Tuning a minibinder against a Xanthomonadales zinc-finger protein

The residue that stands out at this site is a phenylalanine on a target loop, offering its ring beside a strand rich in positive charge. The target is a transcription factor zinc-finger domain-containing protein from Xanthomonadales, possibly just one domain of it, and the binder is a 72-residue miniprotein. Every structure and binding verdict here comes from computation rather than experiment.

Target sequence: MASLCPYCKDRELNPTRIEQSLPALGCEHCGGTLLSLVSYRHWRERQPAQDDATADAPIEVKDTPLALQCPKCDRFMSKFRLTADTRNHVDLCVHCDEVWLDNGEWHLIDRLALAGSLTRVFTQPWQLHVRHVEAERRAEERWADRLGDDYDRARELQTWLRDNPNARDVLTYLQQVLDDLPR

Starting binder: MKLEEMSEEEKEALVKDLVEEMKNSPDYDAIKNYENFIEEDDPEDLIEYFIGLWKGHKEQILKVLKKHGVTL

The predicted pose of the binder on its target:
Amino acid sequence: MASLCPYCKDRELNPTRIEQSLPALGCEHCGGTLLSLVSYRHWRERQPAQDDATADAPIEVKDTPLALQCPKCDRFMSKFRLTADTRNHVDLCVHCDEVWLDNGEWHLIDRLALAGSLTRVFTQPWQLHVRHVEAERRAEERWADRLGDDYDRARELQTWLRDNPNARDVLTYLQQVLDDLPR
Amino acid sequence: MKLEEMSEEEKEALVKDLVEEMKNSPDYDAIKNYENFIEEDDPEDLIEYFIGLWKGHKEQILKVLKKHGVTL
């Protein structure tokens, strides 16, 4: 009958409360928690809108890349990225509607202002948005790497061109200059 | 060849084959969701994910590891 920690494998999950109010099961060894979406939705209905702009001391936030089995049905859980600003995933069992949070991940969710909208993370539009933001950031990083010290000046030029009605003609002129350079 | 000796490109190829080998798994929906982040994640983390699937997928994992000459 006891659910076992999906990370530790040999440790029982015990009743606990996230932030002293949200019922869950916790692993005392690794600090992870199993949260039913039913319990989460019930808890969420009772929560007032909260100001969570408080910055706390840094907290080590664990994320495990390991494939984890649901403590209730033993099927492997799906990983969902929280936002593009962090690499953390949360695990969802789509069969049992149970969410696994690694140690510290609820605090991260709260700091990201996601505590009231956690179920939106599991939607395809959310995950597509995260992927698009990440891809844009990585593309910009590649440009920064290629341009090195010239990157900041290139960004200034890009900003200037964005609002310039002659931008296309400016680019054509600059391309002619490049085509005329030796080699 | 050990995992830490592999180049980034070799690790990415290994991950791609692991994903393909698992397409008929009853857990593929979970695996496919993780696949969405293959380009964003460290290849070593992705391989650790697949090692976690070892139970129930041992033969599929070993087949791909052998194809790539990888030892754990």
């Amino acid at each position: 009958m006891a659910s076992l920690c999906p990370y530790c494998k040999d440790r029982e999950l015990n009743p606990t409360r996230i932030e002293q109010s949200l019922p869950a099961l916790g692993c005392e060894h690794c600090g992870g928690t199993l949260l039913s979406l039913v319990s989460y939705r019930h808890w969420r209905e009772r929560q007032p809108a909260q100001d969570d702009a408080t910055a706390d001391a840094p907290i080590e936030v664990k994320d495990t890349p390991l494939a984890l089995q649901c403590p209730k049905c033993d099927r492997f859980m799906s990983k969902f990225r929280l936002t593009a600003d962090t690499r953390n995933h949360v695990d969802l069992c789509v069969h049992c509607d149970e969410v696994w949070l690694d140690n510290g991940e609820w605090h991260l969710i709260d700091r990201l202002a996601l505590a009231g909208s956690l179920t939106r993370v599991f939607t395809q539009p959310w995950q597509l948005h995260v992927r698009h933001v990440e891809a844009e950031r990585r593309a910009e990083e590649r440009w920064a790497d290629r341009l090195g010290d010239d990157y900041d000046r290139a960004r200034e030029l890009q900003t200037w061109l964005r609002d310039n009605p002659n931008a296309r003609d400016v680019l054509t002129y600059l391309q002619q200059v490049l085509d005329d350079l030796p080699r | 060849m050990k995992l830490e000796e592999m180049s980034e490109e070799e690790k990415e190829a290994l991950v791609k084959d692991l994903v393909e080998e698992m397409k008929n798994s009853p857990d593929y929906d979970a695996i496919k969701n993780y696949e969405n982040f293959i380009e964003e994640d460290d290849p070593e983390d992705l391989i650790e994910y697949f090692i976690g699937l070892w139970k129930g997928h041992k033969e599929q994992i070993l087949k791909v590891l052998k194809k790539h000459g990888v030892t754990l």

That phenylalanine is target F76. At the start, the binder's second helix runs along it and the neighbouring strand, S78 to R81. The third helix covers F76 and the target loop from P65 to A67, while the acidic loop between the helices faces target R87, E134 and R138. Each round makes one mutation in the incumbent, the best design so far.

1. According to the prediction, Y49F makes the binder worse at holding the target. Binder Y49, in the third helix, rests against target P65, A67 and K79. Phenylalanine keeps A67 and K79 but loses P65. Elsewhere, binder H57 leaves target F76, and the backbone of binder E40 gains a hydrogen bond to target R138. Only a hydroxyl is removed, so it may help seat the ring, although it has no evident hydrogen bond to the target. The starting design remains the incumbent.

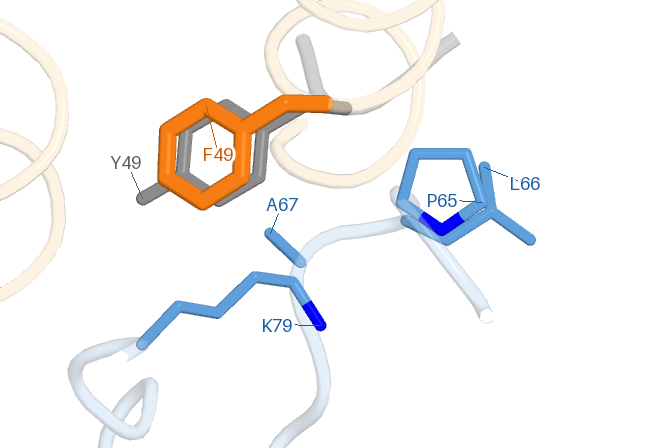
Y49F beside target P65, L66, A67 and K79, with the old side chain gray, the new one orange and target residues blue. Throughout, dashed lines are the polar contacts of just the one model drawn; only those that persist from model to model count as bonds in the text.

2. With F37L, the binder's predicted hold on the target tightens. Binder F37, in the second helix, lies against target R81 and H89. Leucine gives up both and touches K79 instead, while binder I51 picks up target L66. A plausible reading is that the ring is too bulky for this polar stretch, and a smaller side chain lets the helices settle. F37L is carried forward.

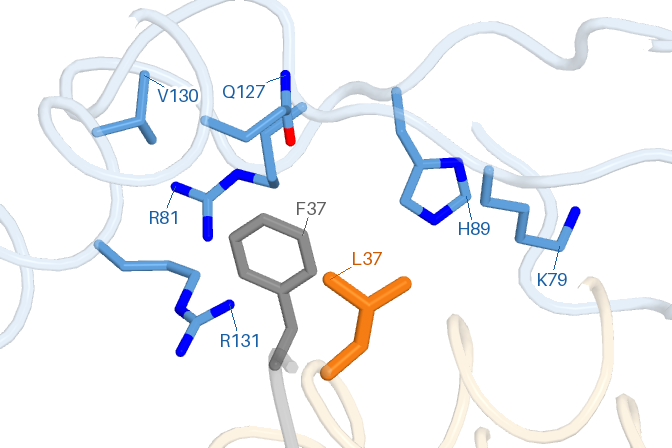
F37L among target K79, R81, H89, Q127, V130 and R131.

3. When you put Y49F into this new incumbent, predicted affinity falls sharply. The tyrosine still sits on target P65, A67 and K79, but the phenylalanine variant has no reliable docked arrangement, so its contacts can't be read. The hydroxyl now appears to matter in both backgrounds, and Y49 stays.

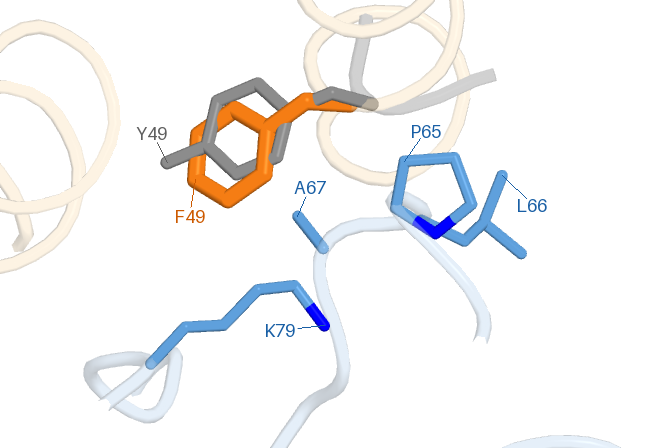
Y49F in the L37 binder, with target P65, L66, A67 and K79.

4. D27V is predicted to make the binder much worse at holding the target. Binder D27, in the second helix, forms a salt bridge with target R75, hydrogen bonds to the backbone of F76 and leans on that residue. With valine, no convincing complex emerges. Its branched hydrocarbon side chain can make neither polar interaction, which may be the trouble. It is dropped.

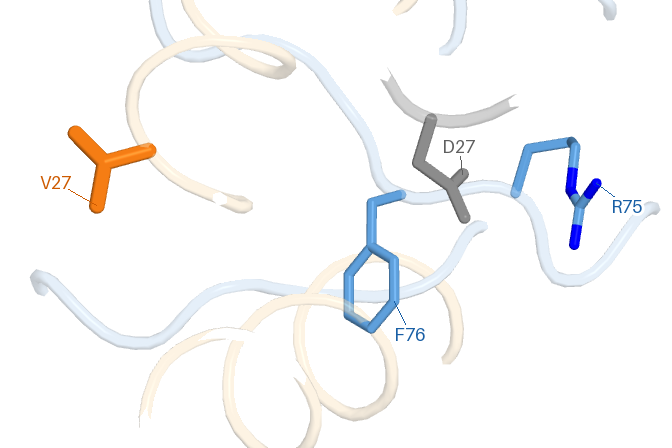
D27V laid onto the earlier design's pose, next to target R75 and F76.

5. With D27S, the modelled hold loosens drastically, and the binder's placement is again uncertain. Serine can hydrogen bond, but it is neutral and shorter than aspartate, so it may fall short of target R75 and the F76 backbone. Polarity alone seems insufficient here, and D27 stays.

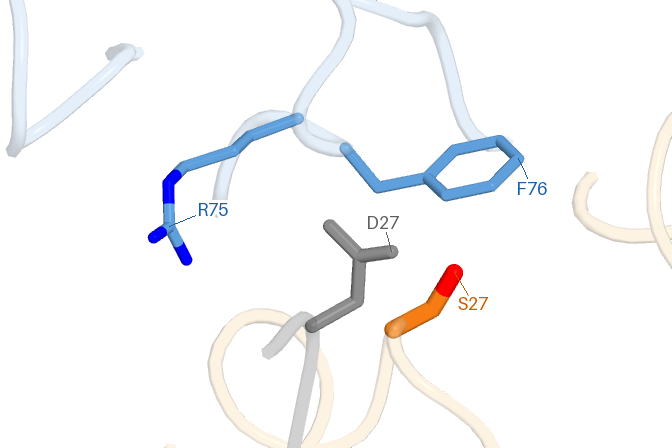
D27S with target R75 and F76.

6. Put L37S into the binder and predicted affinity rises. Where leucine only touches target K79, serine hydrogen bonds to H89 and, through its backbone, to R81. Binder Y34 gains contacts with target P65, K79 and H89. There are costs: binder D27 loses its hydrogen bond to the F76 backbone, A30 leaves F76, and E40 loses a salt bridge with target R81. A small polar residue probably lets the helix approach the strand and use its hydrogen-bonding groups. The S37 design becomes the incumbent.

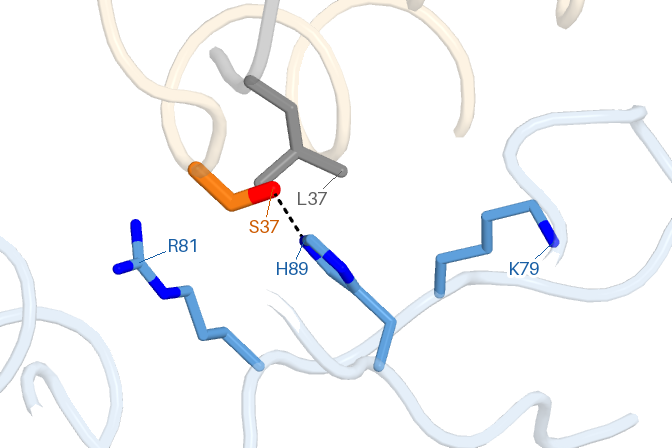
L37S with target K79, R81 and H89.

7. By the prediction, D27Q leaves the binder about as good at holding the target. In this incumbent, binder D27 simply rests on target F76, and glutamine does likewise, though binder N33 loses its hydrogen bond to the backbone of target K79. The charge at 27 looks dispensable in this pose. With nothing gained, the incumbent stands.

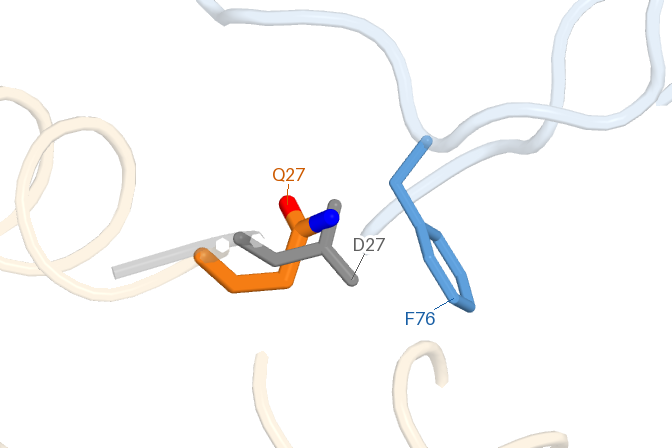
D27Q beside target F76.

8. With L53Q, the predicted hold loosens a great deal. Binder L53, in the third helix, sits against target A67 and F76. Glutamine reaches the same residues, so the contacts alone don't explain the drop. The likely cost is placing an amide against a methyl group and an aromatic ring, where it sheds water without good hydrogen-bonding partners. L53 is kept.

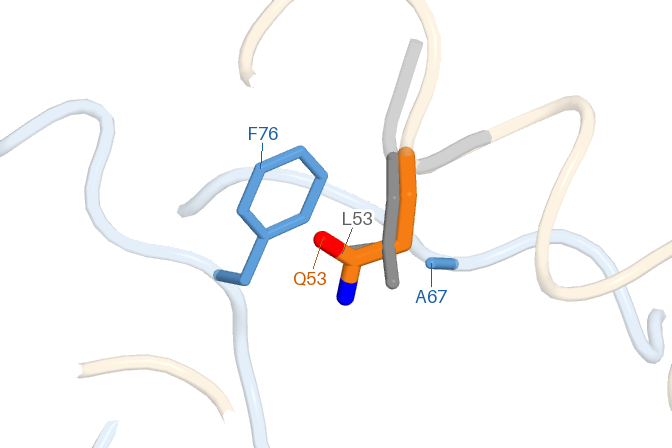
L53Q with target A67 and F76.

9. When D45E goes in, computed affinity falls. Binder D45, in the third helix, touches target P65 and forms a salt bridge with R87. Glutamate preserves both, but its extra methylene brings the carboxylate close to target D63. Repulsion between the acids is the probable penalty, so the shorter aspartate stays.

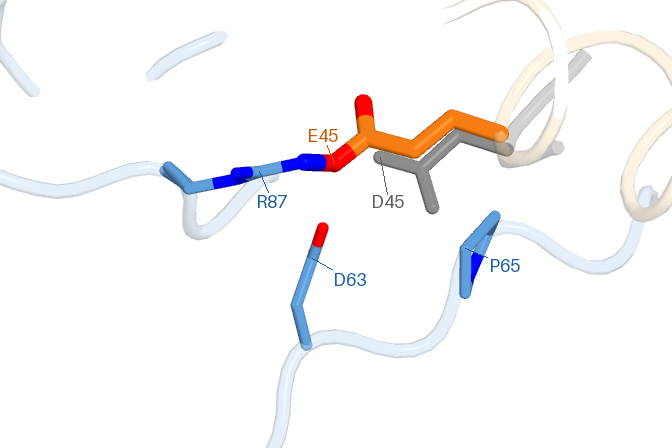
D45E with target D63, P65 and R87.

10. N36F is predicted to weaken the binder's grip. Binder N36, in the second helix, touches target R131, and phenylalanine adds Q127 and L128. Binder D27 regains its hydrogen bond to the F76 backbone, and binder E39 moves clear of the like-charged target E134. However, binder S37 loses its backbone hydrogen bond to R81, and Y34 leaves P65. The ring may be levering the helix away from contacts worth more than those it adds. N36 remains.

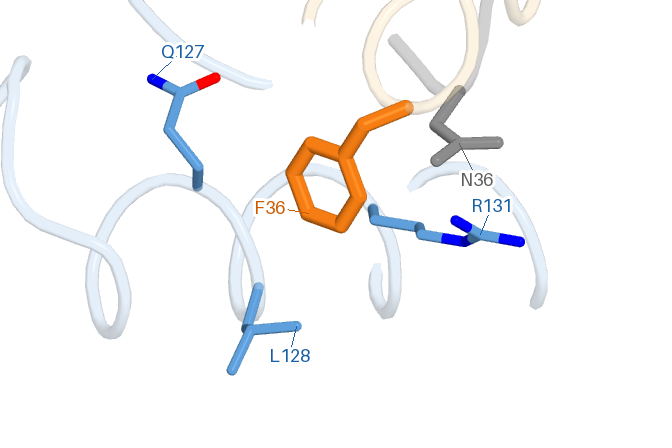
N36F with target Q127, L128 and R131.

11. With D27E, the modelled hold is essentially unchanged. Glutamate lies on target F76 just as aspartate does. Binder E39 gains a salt bridge with target R137, while binder H57 slips off F76. Position 27 thus tolerates longer polar residues, charged or neutral. Valine and serine were tried before S37 arrived, so the contrast could reflect either the side chain or the background. D27 is retained.

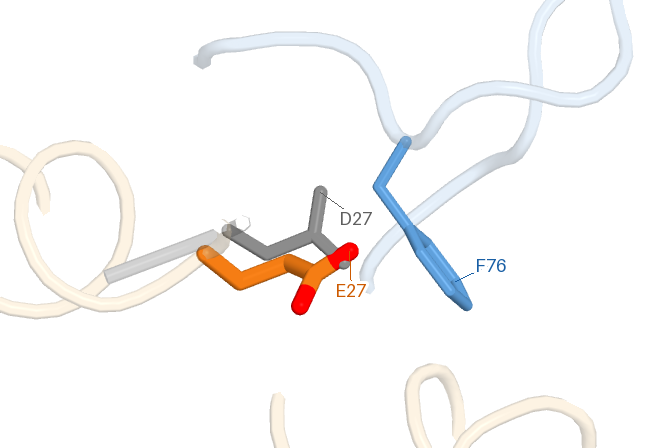
D27E beside target F76.

12. Put Y49Q into the incumbent and expected affinity falls steeply. Binder Y49 here rests on target A67 and K79 and shares a backbone-to-backbone hydrogen bond with A67. The glutamine variant can't be placed on the target with confidence. Since neither a plain ring nor a flexible polar group substitutes, the site seems to need tyrosine's combination of flat surface and polar tip. Y49 stays.

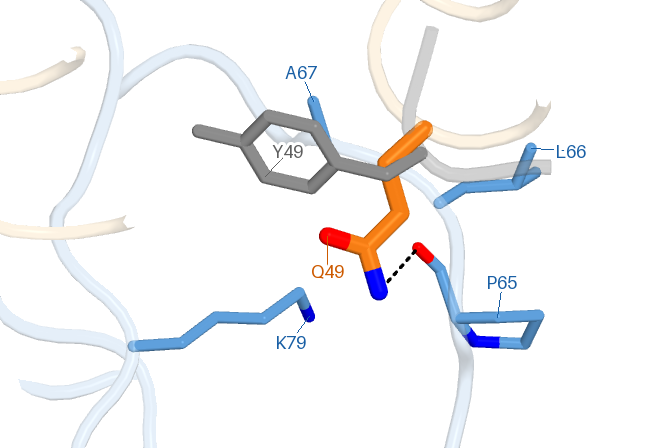
Y49Q with target P65, L66, A67 and K79.

13. According to the prediction, E48W makes the binder far worse at holding the target. Binder E48, in the third helix, lies against target P65 and L66, and so does tryptophan, leaving no obvious explanation in the contacts. Glutamate may suit the spot because its methylenes can touch the loop while its charge stays in water, whereas a rigid indole is harder to accommodate. The mutation is discarded.

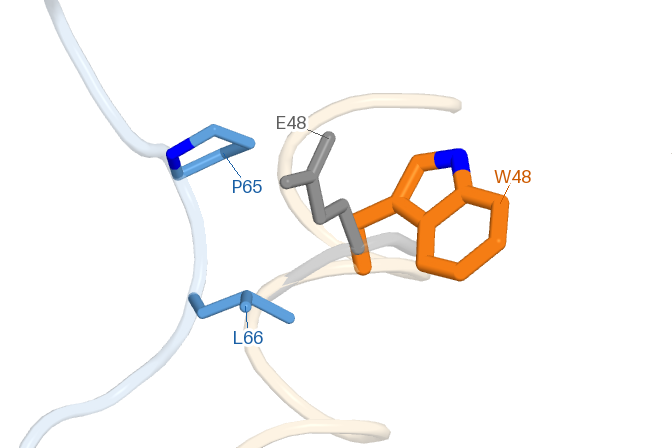
E48W with target P65 and L66.

14. With E39Y, the predicted hold stays about the same. Binder E39, in the connecting loop, touches target E134 and R138, with its charge uncomfortably near that of E134. Tyrosine removes that repulsion, hydrogen bonds to target R81 and contacts R87 and E134, but leaves R138. These changes may cancel, or the position may contribute little. The incumbent is unchanged.

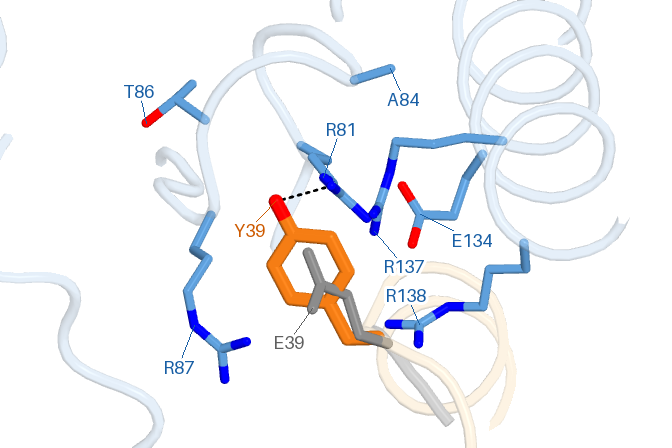
E39Y among target R81, A84, T86, R87, E134, R137 and R138.

15. When you introduce L53F, predicted affinity falls. Phenylalanine meets target A67 and F76 just as leucine does, but binder H57 loses F76, and a new salt bridge from binder E39 to target R137 doesn't compensate. The larger ring may crowd its neighbour off. Taken with L53Q, this suggests that both nonpolar character and fit matter, and leucine stays.

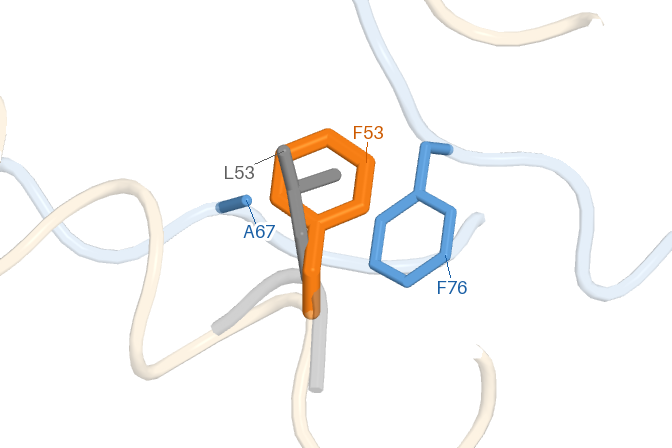
L53F with target A67 and F76.

16. E39D is predicted to leave the binder no better or worse at holding the target. The shorter acid withdraws from target E134 and only grazes R87 and R138. Giving up so much contact at no clear cost supports the idea that binder position 39 bears little load. E39 is kept.

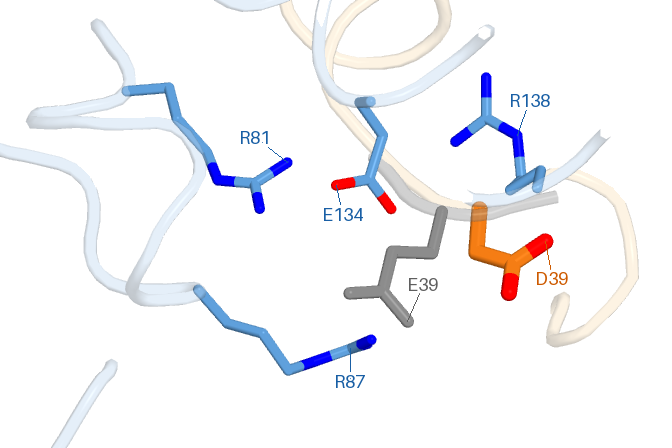
E39D with target R81, R87, E134 and R138.

The best design overall is the incumbent from round 6. It differs from the start only by F37S, reached by way of leucine, yet its predicted binding is far better and its interface is modelled with confidence.

Final binder: MKLEEMSEEEKEALVKDLVEEMKNSPDYDAIKNYENSIEEDDPEDLIEYFIGLWKGHKEQILKVLKKHGVTL

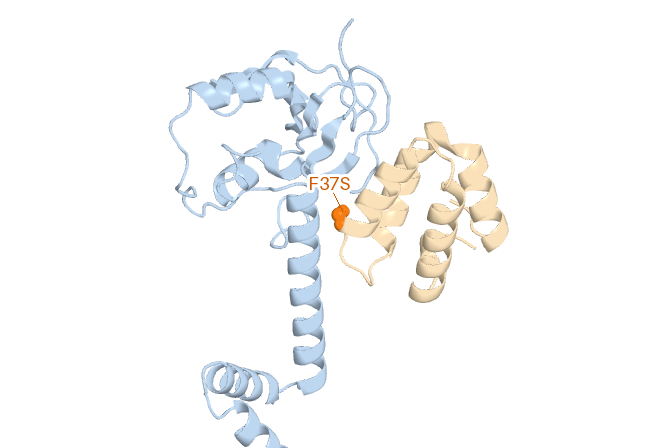
The whole final complex, with the target pale blue, the binder pale orange and the side chain that differs from the start as orange spheres.

So what does this target want? The predictions favor a small polar residue at binder position 37, with serine bonding to target H89 and R81 and Y34 settling alongside. On the third helix they favor tyrosine at 49, against target A67 and K79, and leucine at 53, against A67 and F76. They also prefer glutamate to tryptophan at 48, and a short acid at 45 that reaches target R87 while staying clear of D63.

Binder position 39 is permissive, and 27 accepts aspartate, glutamate or glutamine once S37 is present, though valine and serine there fare badly in the L37 background. The predictions argue against replacing Y49, putting a polar residue at 53, or placing aromatic bulk at 36, 37, 48 or 53. On this surface, they reward a close fit more than a bigger side chain.